Side-chain substitutions in an antibody Fv against a DUF3291 protein

The target was a DUF3291 domain-containing protein from Bacillales: MFISVTRLHLSGKRKLPGFSLHTLRSTIQLKKAPGLKFSSFNKEGWTTFWTLTVWENKEMMRNYRNTGHHLEAMKASWKLADELEYIHWESGNIPIWDECKRKLHAEYGRG

The starting design was an antibody Fv with a heavy chain (HC) and a light chain (LC): VH: QITLKESGPTLVKPTQTLTLTCTFSGFSLKNIFVAISWIRQPPGKALEWLASIYSDDGKVYNPSLKSRLTVTKDTSKNQVVLTMTNMDPVDTATYYCARLDFGTIHYWGQGTLVTVSS VL: DIQMTQSPSSLSTSVGDRVTITCRASQDISSLLAWYQQKPGKAPKLLIYDASNLESGVASRFSGSGSGTDFTFTISSLQPEDVATYFCQQTYTAPITFGQGTKLEIK

Here is the predicted structure of the unmutated complex.
């Protein structure tokens, strides 16, 4: 299975309405995406958002990532967020959030 | 300043393989939503997208031409290479290298005319 | 695949006139559409992205509108330097597809 984890930090609370609309549209697209095996969202405070998606393979994740409402959302997120971080890996098991956050923070050198 | 430049042969015989190189400068290909794309335009006709390659080595091809196309990159040289097999006179066109940002083309190379004739 | 149908295929009008070009997508593409200008012998130039946003350095007489399947490109007052071919492009999904173009000429 192909694991994709994204962490997004909004530059301020005033960005929440725009972010929420893009998130809703991306989630609708995600529920229909071929190859999706699992998805989960996690919120930290008002402005930090984590996304976990698990895919049959990397190609199916890229197809979702680079199309439609998700593409539109990522374009907008480049304007709304001051931090946008992601990590990918392969695993036989669906990870728990503690593992996801640990792996991403290690990839970005946070200790 | 971001630039892209196409290089390669301008004359190719039918059945030969075309190899074009795009050399780009002013940026590094690091953003997973940014692609280097190849687009062609036959004289007096519409643009036709051929292939895109992303920073994560994701490759997307025009389905009607997929069996004839290969796109690769060399990030150390800031180059992307297009190979198109079994060239035919109908493939005569100007070939553009372009940078695709979230699906939109903000930067185009000048283009190179490739003529396919015996 | 998403087909982009552009209208008209050619247009001849006078300096100062309002020009309108339309583009129709075969399916909903949200606002994910771009407009390009191409002068003879030159590469295309981006004018409008996301249906209605003016690219930096592009004259304010150019504008775009629409969402879903129907999109409009407008030149508010045609100038001599606007003689070109204009293309739409959907940015929604691969395969990337373009309108067939509108050739704009001055009477």
């Amino acid at each position: 299975m192909f694991i994709s984890v994204t962490r997004l930090h909004l530059s301020g609370k005033r960005k929440l309405p725009g972010f929420s609309l893009h998130t809703l549209r991306s989630t609708i697209q995600l529920k229909k995406a071929p190859g999706l095996k699992f998805s989960s969202f996690n919120k930290e405070g008002w402005t930090t958002f984590w996304t976990l998606t698990v895919w049959e393979n990397k190609e199916m994740m890229r197809n979702y990532r680079n199309t439609g409402h998700h593409l539109e959302a990522m374009k907008a997120s480049w304007k709304l967020a001051d931090e946008l971080e992601y990590i990918h890996w392969e695993s036989g098991n669906i990870p728990i959030w503690d593992e996801c956050k640990r792996k991403l923070h290690a990839e970005y050198g946070r200790g | 300043q971001i630039t892209l430049k196409e290089s390669g042969p301008t004359l190719v015989k039918p059945t030969q393989t075309l190899t074009l190189t795009c050399t780009f400068s002013g940026f590094s290909l690091k953003n997973i939503f940014v692609a280097i794309s190849w687009i062609r335009q036959p004289p007096g006709k519409a643009l036709e997208w051929l292939a895109s390659i992303y920073s994560d080595d994701g490759k997307v091809y025009n389905p009607s031409l997929k069996s004839r196309l290969t796109v690769t990159k060399d990030t150390s040289k800031n180059q992307v290479v297009l190979t198109m097999t079994n060239m035919d006179p109908v493939d005569t066109a100007t070939y553009y290298c372009a940078r695709l940002d979230f699906g939109t083309i903000h930067y185009w190379g000048q283009g190179t005319l490739v003529t396919v004739s015996s | 695949d998403i087909q982009m149908t552009q209208s008209p295929s050619s247009l001849s009008t006078s300096v100062g006139d309002r020009v309108t070009i339309t583009c129709r997508a075969s399916q909903d593409i949200s606002s994910l559409l771009a407009w390009y200008q191409q002068k003879p012998g030159k590469a295309p130039k981006l004018l409008i992205y996301d249906a209605s946003n003016l690219e930096s350095g592009v004259a304010s007489r150019f504008s775009g509108s629409g969402s879903g399947t129907d999109f409009t490109f407008t030149i508010s007052s045609l100038q001599p330097e606007d003689v070109a071919t204009y293309f739409c492009q959907q940015t929604y999904t691969a395969p990337i597809t373009f309108g067939q173009g509108t050739k704009l000429e001055i009477k």

All structures and outcomes here came from computation, not from measurement. Numbering is sequential along each chain, and residues without an HC or LC label belong to the target.

The Fv sat on a largely helical surface. HC F33 and HC F102 shared a hydrophobic patch formed by L71, M74 and W78, and also reached R65 and K75, respectively. HC I32 lay against R65 and Y86, HC Y54 met N66, and HC D56 formed salt bridges with R62 and R65. LC S30 and LC L32 contacted E72, LC D50 paired with K75, and LC Y92 and LC T93 rested on the loop at G68 and T67.

1. With HC F102L, the binder was predicted to hold the target less firmly. The phenylalanine in CDR-H3 had covered L71, M74, K75 and W78, whereas the leucine design could not be placed reliably. A smaller, nonaromatic side chain probably covered too little of this patch.

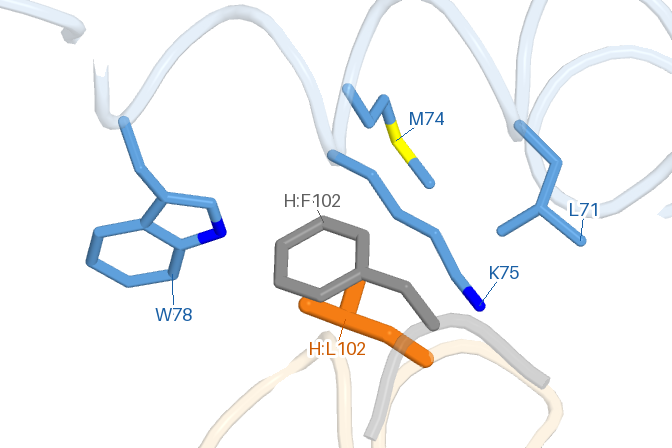
HC F102L is shown with the old side chain in gray, the new one in orange, and target L71, M74, K75 and W78 in blue. These views use one predicted model apiece and draw its polar contacts as dashes; some don't hold up in repeat predictions, and the text doesn't count them.

2. For HC F33Y, the prediction was that binding went down. This CDR-H1 ring had nestled against R65, L71, M74 and W78, and adding a hydroxyl left the binding geometry uncertain. Burying a polar group there may have been costly.

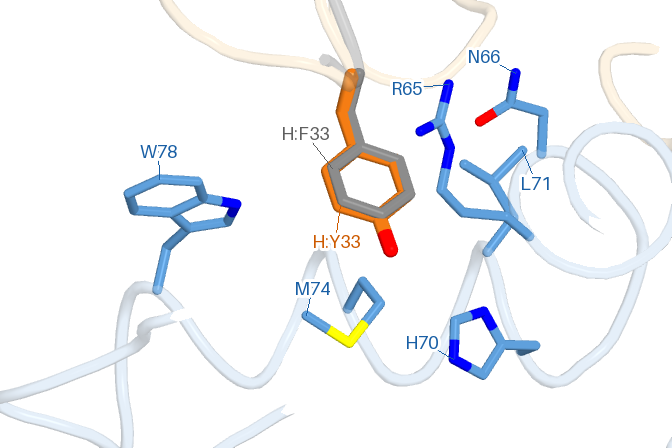
HC F33Y is shown among target R65, L71, M74 and W78.

3. Introduced into the best design so far, still the starting one, LC Y92L produced a loss in predicted binding. The CDR-L3 tyrosine had leaned on G68, with a hydrogen bond joining their backbones. Leucine gave no dependable model, hinting that hydrophobicity alone was insufficient.

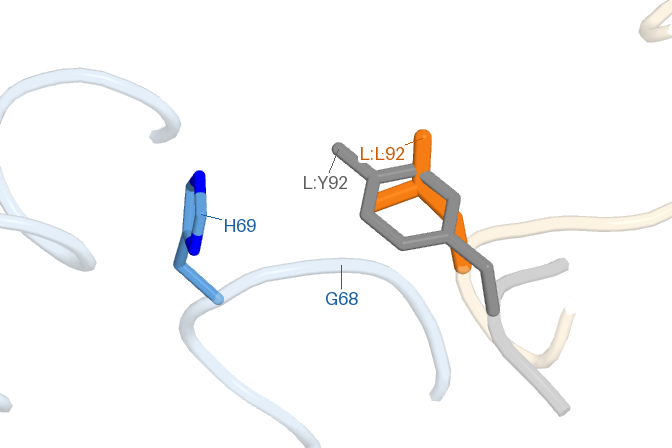
LC Y92L is shown beside target G68 and H69.

4. With LC Y92N, the modelled hold on the target loosened. Asparagine could in principle make the same backbone bond to G68, but its placement was unresolved. Its short polar amide may have been a poor replacement for the ring's packing surface.

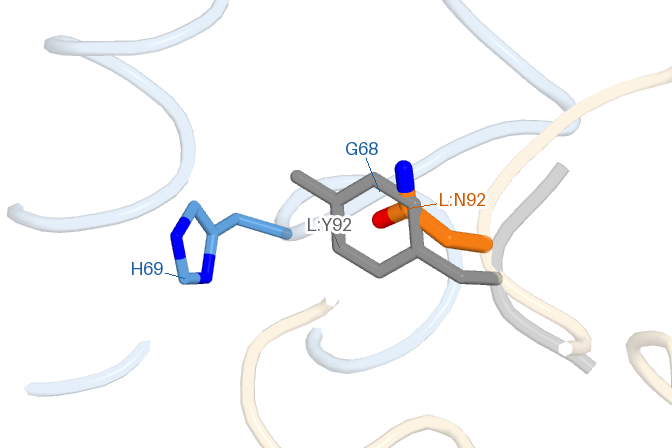
LC Y92N appears with target G68 and H69.

5. The call for LC Y92M was that computed binding fell. Methionine is long and nonpolar, yet no trustworthy arrangement replaced the tyrosine's contact with G68. A flexible chain perhaps supported this loop contact less well than a rigid ring.

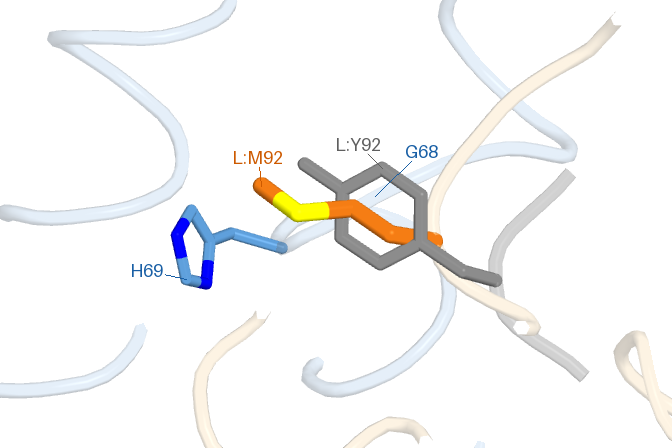
Target G68 and H69 are drawn next to LC Y92M.

6. Made in the best design so far, LC Y92H weakened predicted binding. Histidine kept a ring at the position facing G68, but the complex was not modelled with confidence. That ring may have been too small or too polar.

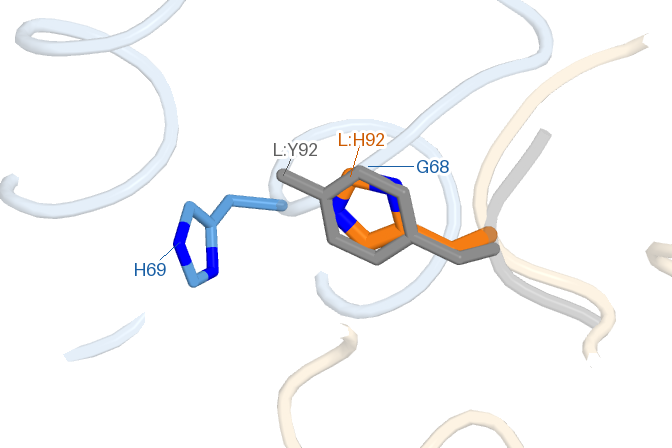
LC Y92H is seen near target G68 and H69.

7. With LC L32Y, the binder was expected to grip the target less tightly. The CDR-L1 leucine had rested against E72, and the tyrosine design found no well-defined fit. Crowding by the larger side chain was one possible cause.

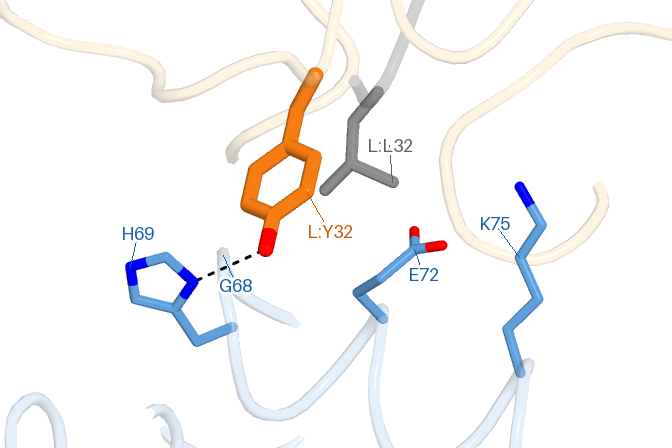
LC L32Y is shown with target G68, H69, E72 and K75.

8. For LC Y92S, predicted binding was down. Serine retained a hydroxyl but lacked the ring of the tyrosine that had met G68, and its contacts could not be established. A hydroxyl alone apparently did not suffice.

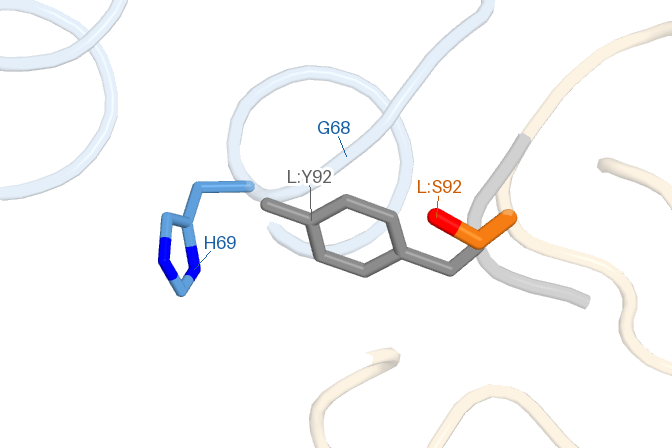
LC Y92S is drawn alongside target G68 and H69.

9. Introduced into the best design so far, HC G58Y produced a gain in predicted binding. The CDR-H2 glycine had only grazed R62, whereas tyrosine lay against R62 and N66 and hydrogen-bonded to N63. Elsewhere, N66 gained a backbone hydrogen bond from HC I32 and packing from HC F33, while LC D50 lost its packing against K75. The ring probably filled unused space along the helix. This substitution was carried forward.

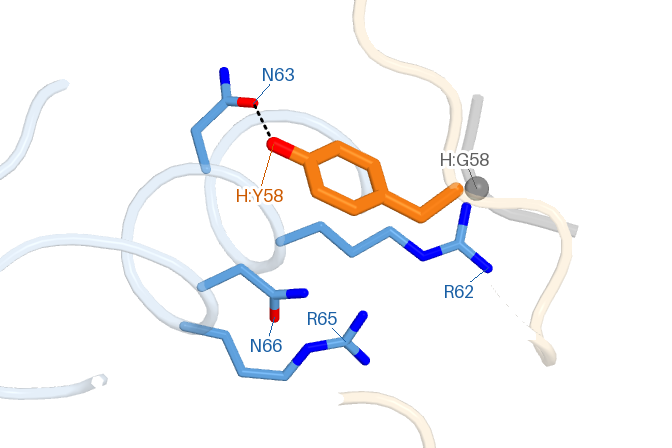
HC G58Y is shown with target R62, N63, R65 and N66.

10. With HC D56K, the binder was predicted to hold the target far less firmly. The CDR-H2 aspartate had made salt bridges with R62 and R65 and a backbone hydrogen bond to R62. Lysine yielded no credible complex, most likely because it brought a positive charge to two arginines.

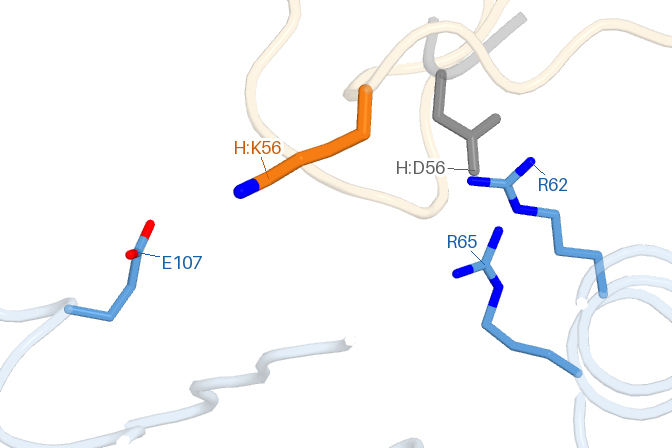
HC D56K appears with target R62, R65 and E107.

11. The call for LC Y92T was that computed binding dropped sharply relative to the design carrying HC Y58. The tyrosine's packing and backbone bond at G68 gave way to an uncertain model. Short, branched threonine presumably could not reproduce the ring's flat surface.

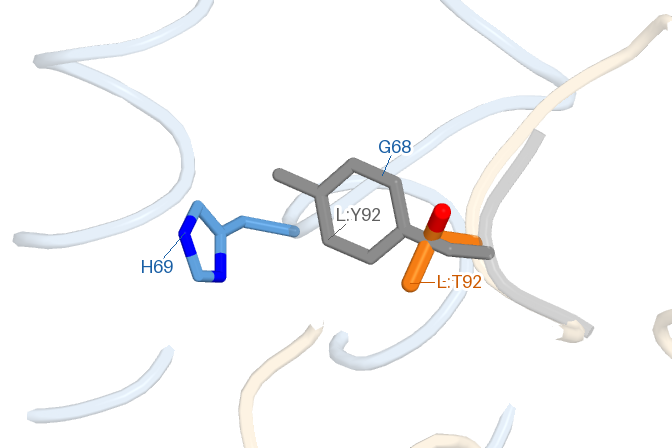
LC Y92T is laid onto the earlier design's pose beside target G68 and H69.

12. Added to the best design so far, HC F102Y strengthened predicted binding. Tyrosine kept the contacts with L71, M74 and K75 but gave up W78, so the contacts alone did not explain the gain. A ring with a polar tip may have suited a patch bordered by lysine. The substitution was kept.

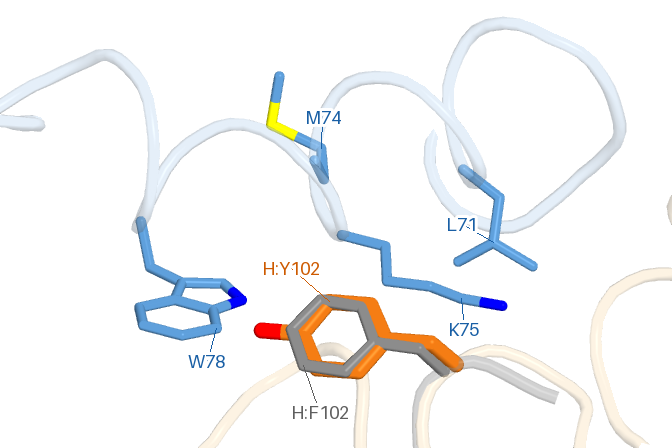
HC F102Y is shown against target L71, M74, K75 and W78.

13. With LC Y92F, the binder held the target more firmly in the prediction. Phenylalanine preserved the packing and backbone bond at G68 and also reached H69. Dropping the hydroxyl while retaining the six-membered ring may have allowed a closer fit. This substitution joined the other two.

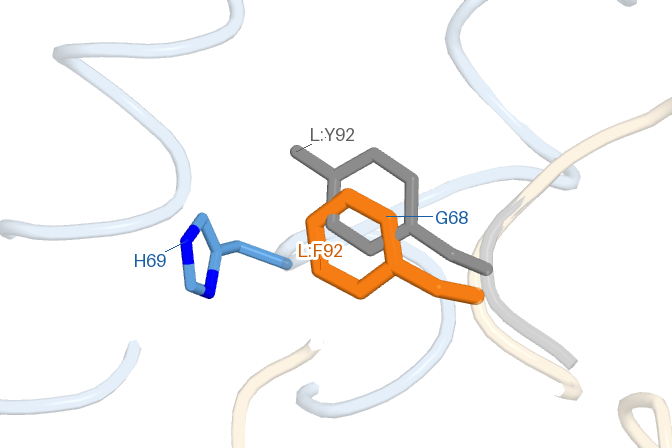
LC Y92F is seen with target G68 and H69.

14. For the reversion HC Y102F, predicted binding went down. In the best design so far, the tyrosine touched L71, M74 and K75 and by now made a backbone hydrogen bond to K75. Phenylalanine regained W78 but lost that bond, suggesting that tyrosine seated the loop more favorably.

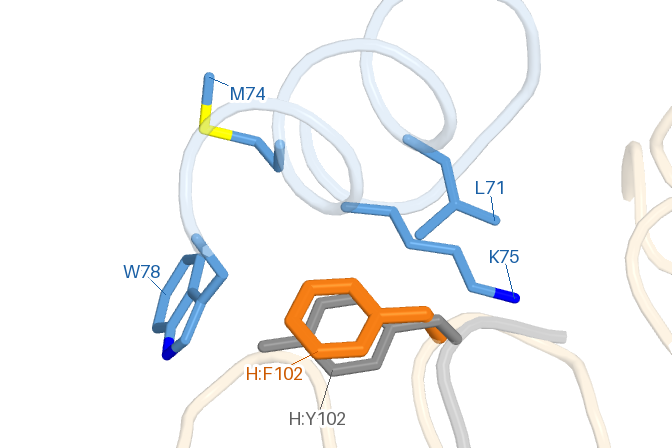
HC Y102F is drawn with target L71, M74, K75 and W78.

15. Placed in the best design so far, HC Y102W brought a loss in computed binding. Tryptophan retained M74, K75 and the backbone hydrogen bond, but traded L71 for W78. The bond alone was therefore not enough, and the bulkier ring may have fitted the patch less well.

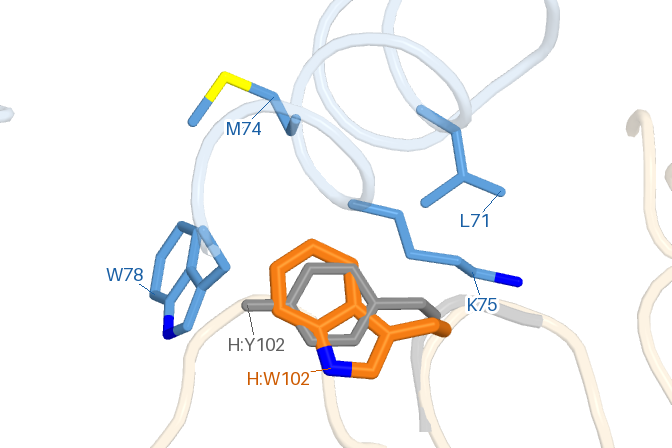
HC Y102W appears among target L71, M74, K75 and W78.

16. With HC D56N, the predicted hold on the target became far weaker. Asparagine resembles aspartate in shape but cannot form its salt bridges to R62 and R65, and no reliable binding mode emerged. Together with the lysine result, this pointed to a need for negative charge.

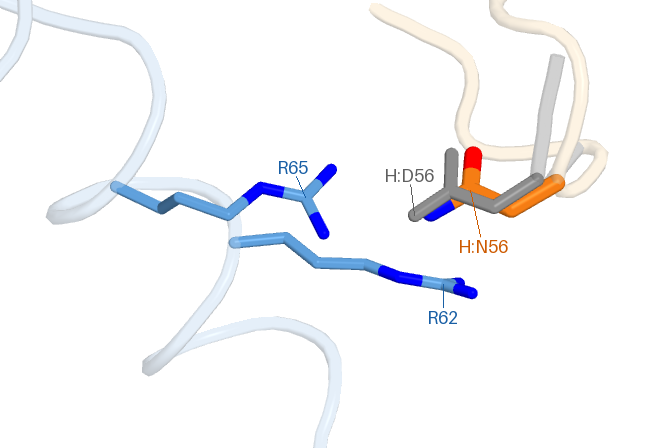
HC D56N is laid onto the earlier design's pose near target R62 and R65.

The best design overall combined HC G58Y, HC F102Y and LC Y92F: VH: QITLKESGPTLVKPTQTLTLTCTFSGFSLKNIFVAISWIRQPPGKALEWLASIYSDDYKVYNPSLKSRLTVTKDTSKNQVVLTMTNMDPVDTATYYCARLDYGTIHYWGQGTLVTVSS VL: DIQMTQSPSSLSTSVGDRVTITCRASQDISSLLAWYQQKPGKAPKLLIYDASNLESGVASRFSGSGSGTDFTFTISSLQPEDVATYFCQQTFTAPITFGQGTKLEIK

Its predicted binding was far better than that of the starting design, and its interface was modelled with confidence.

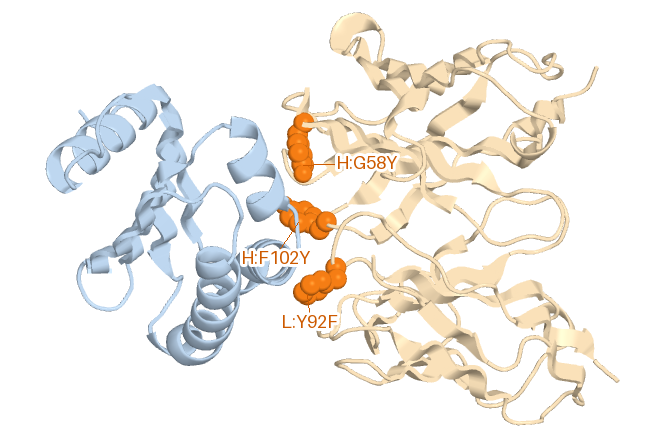
The whole final complex is shown with the target in pale blue, the binder in pale orange, and side chains that differ from the start as orange spheres.

Against this target, the predictions favored an acidic anchor and closely matched aromatic rings. The anchor was aspartate at HC 56, facing R62 and R65. Tyrosine was favored at HC 58, across R62, N63 and N66, and at HC 102, over L71, M74 and K75. Phenylalanine was preferred at LC 92, against G68 and H69, and at HC 33, against R65, N66 and M74, so the value of a ring hydroxyl depended on its position.

The predictions argued against neutralizing or reversing the charge at HC 56, giving up the six-membered ring at LC 92, or enlarging LC L32 to tyrosine. At HC 102, they disfavored both leucine and tryptophan, and gave no reason to pursue contact with W78 for its own sake.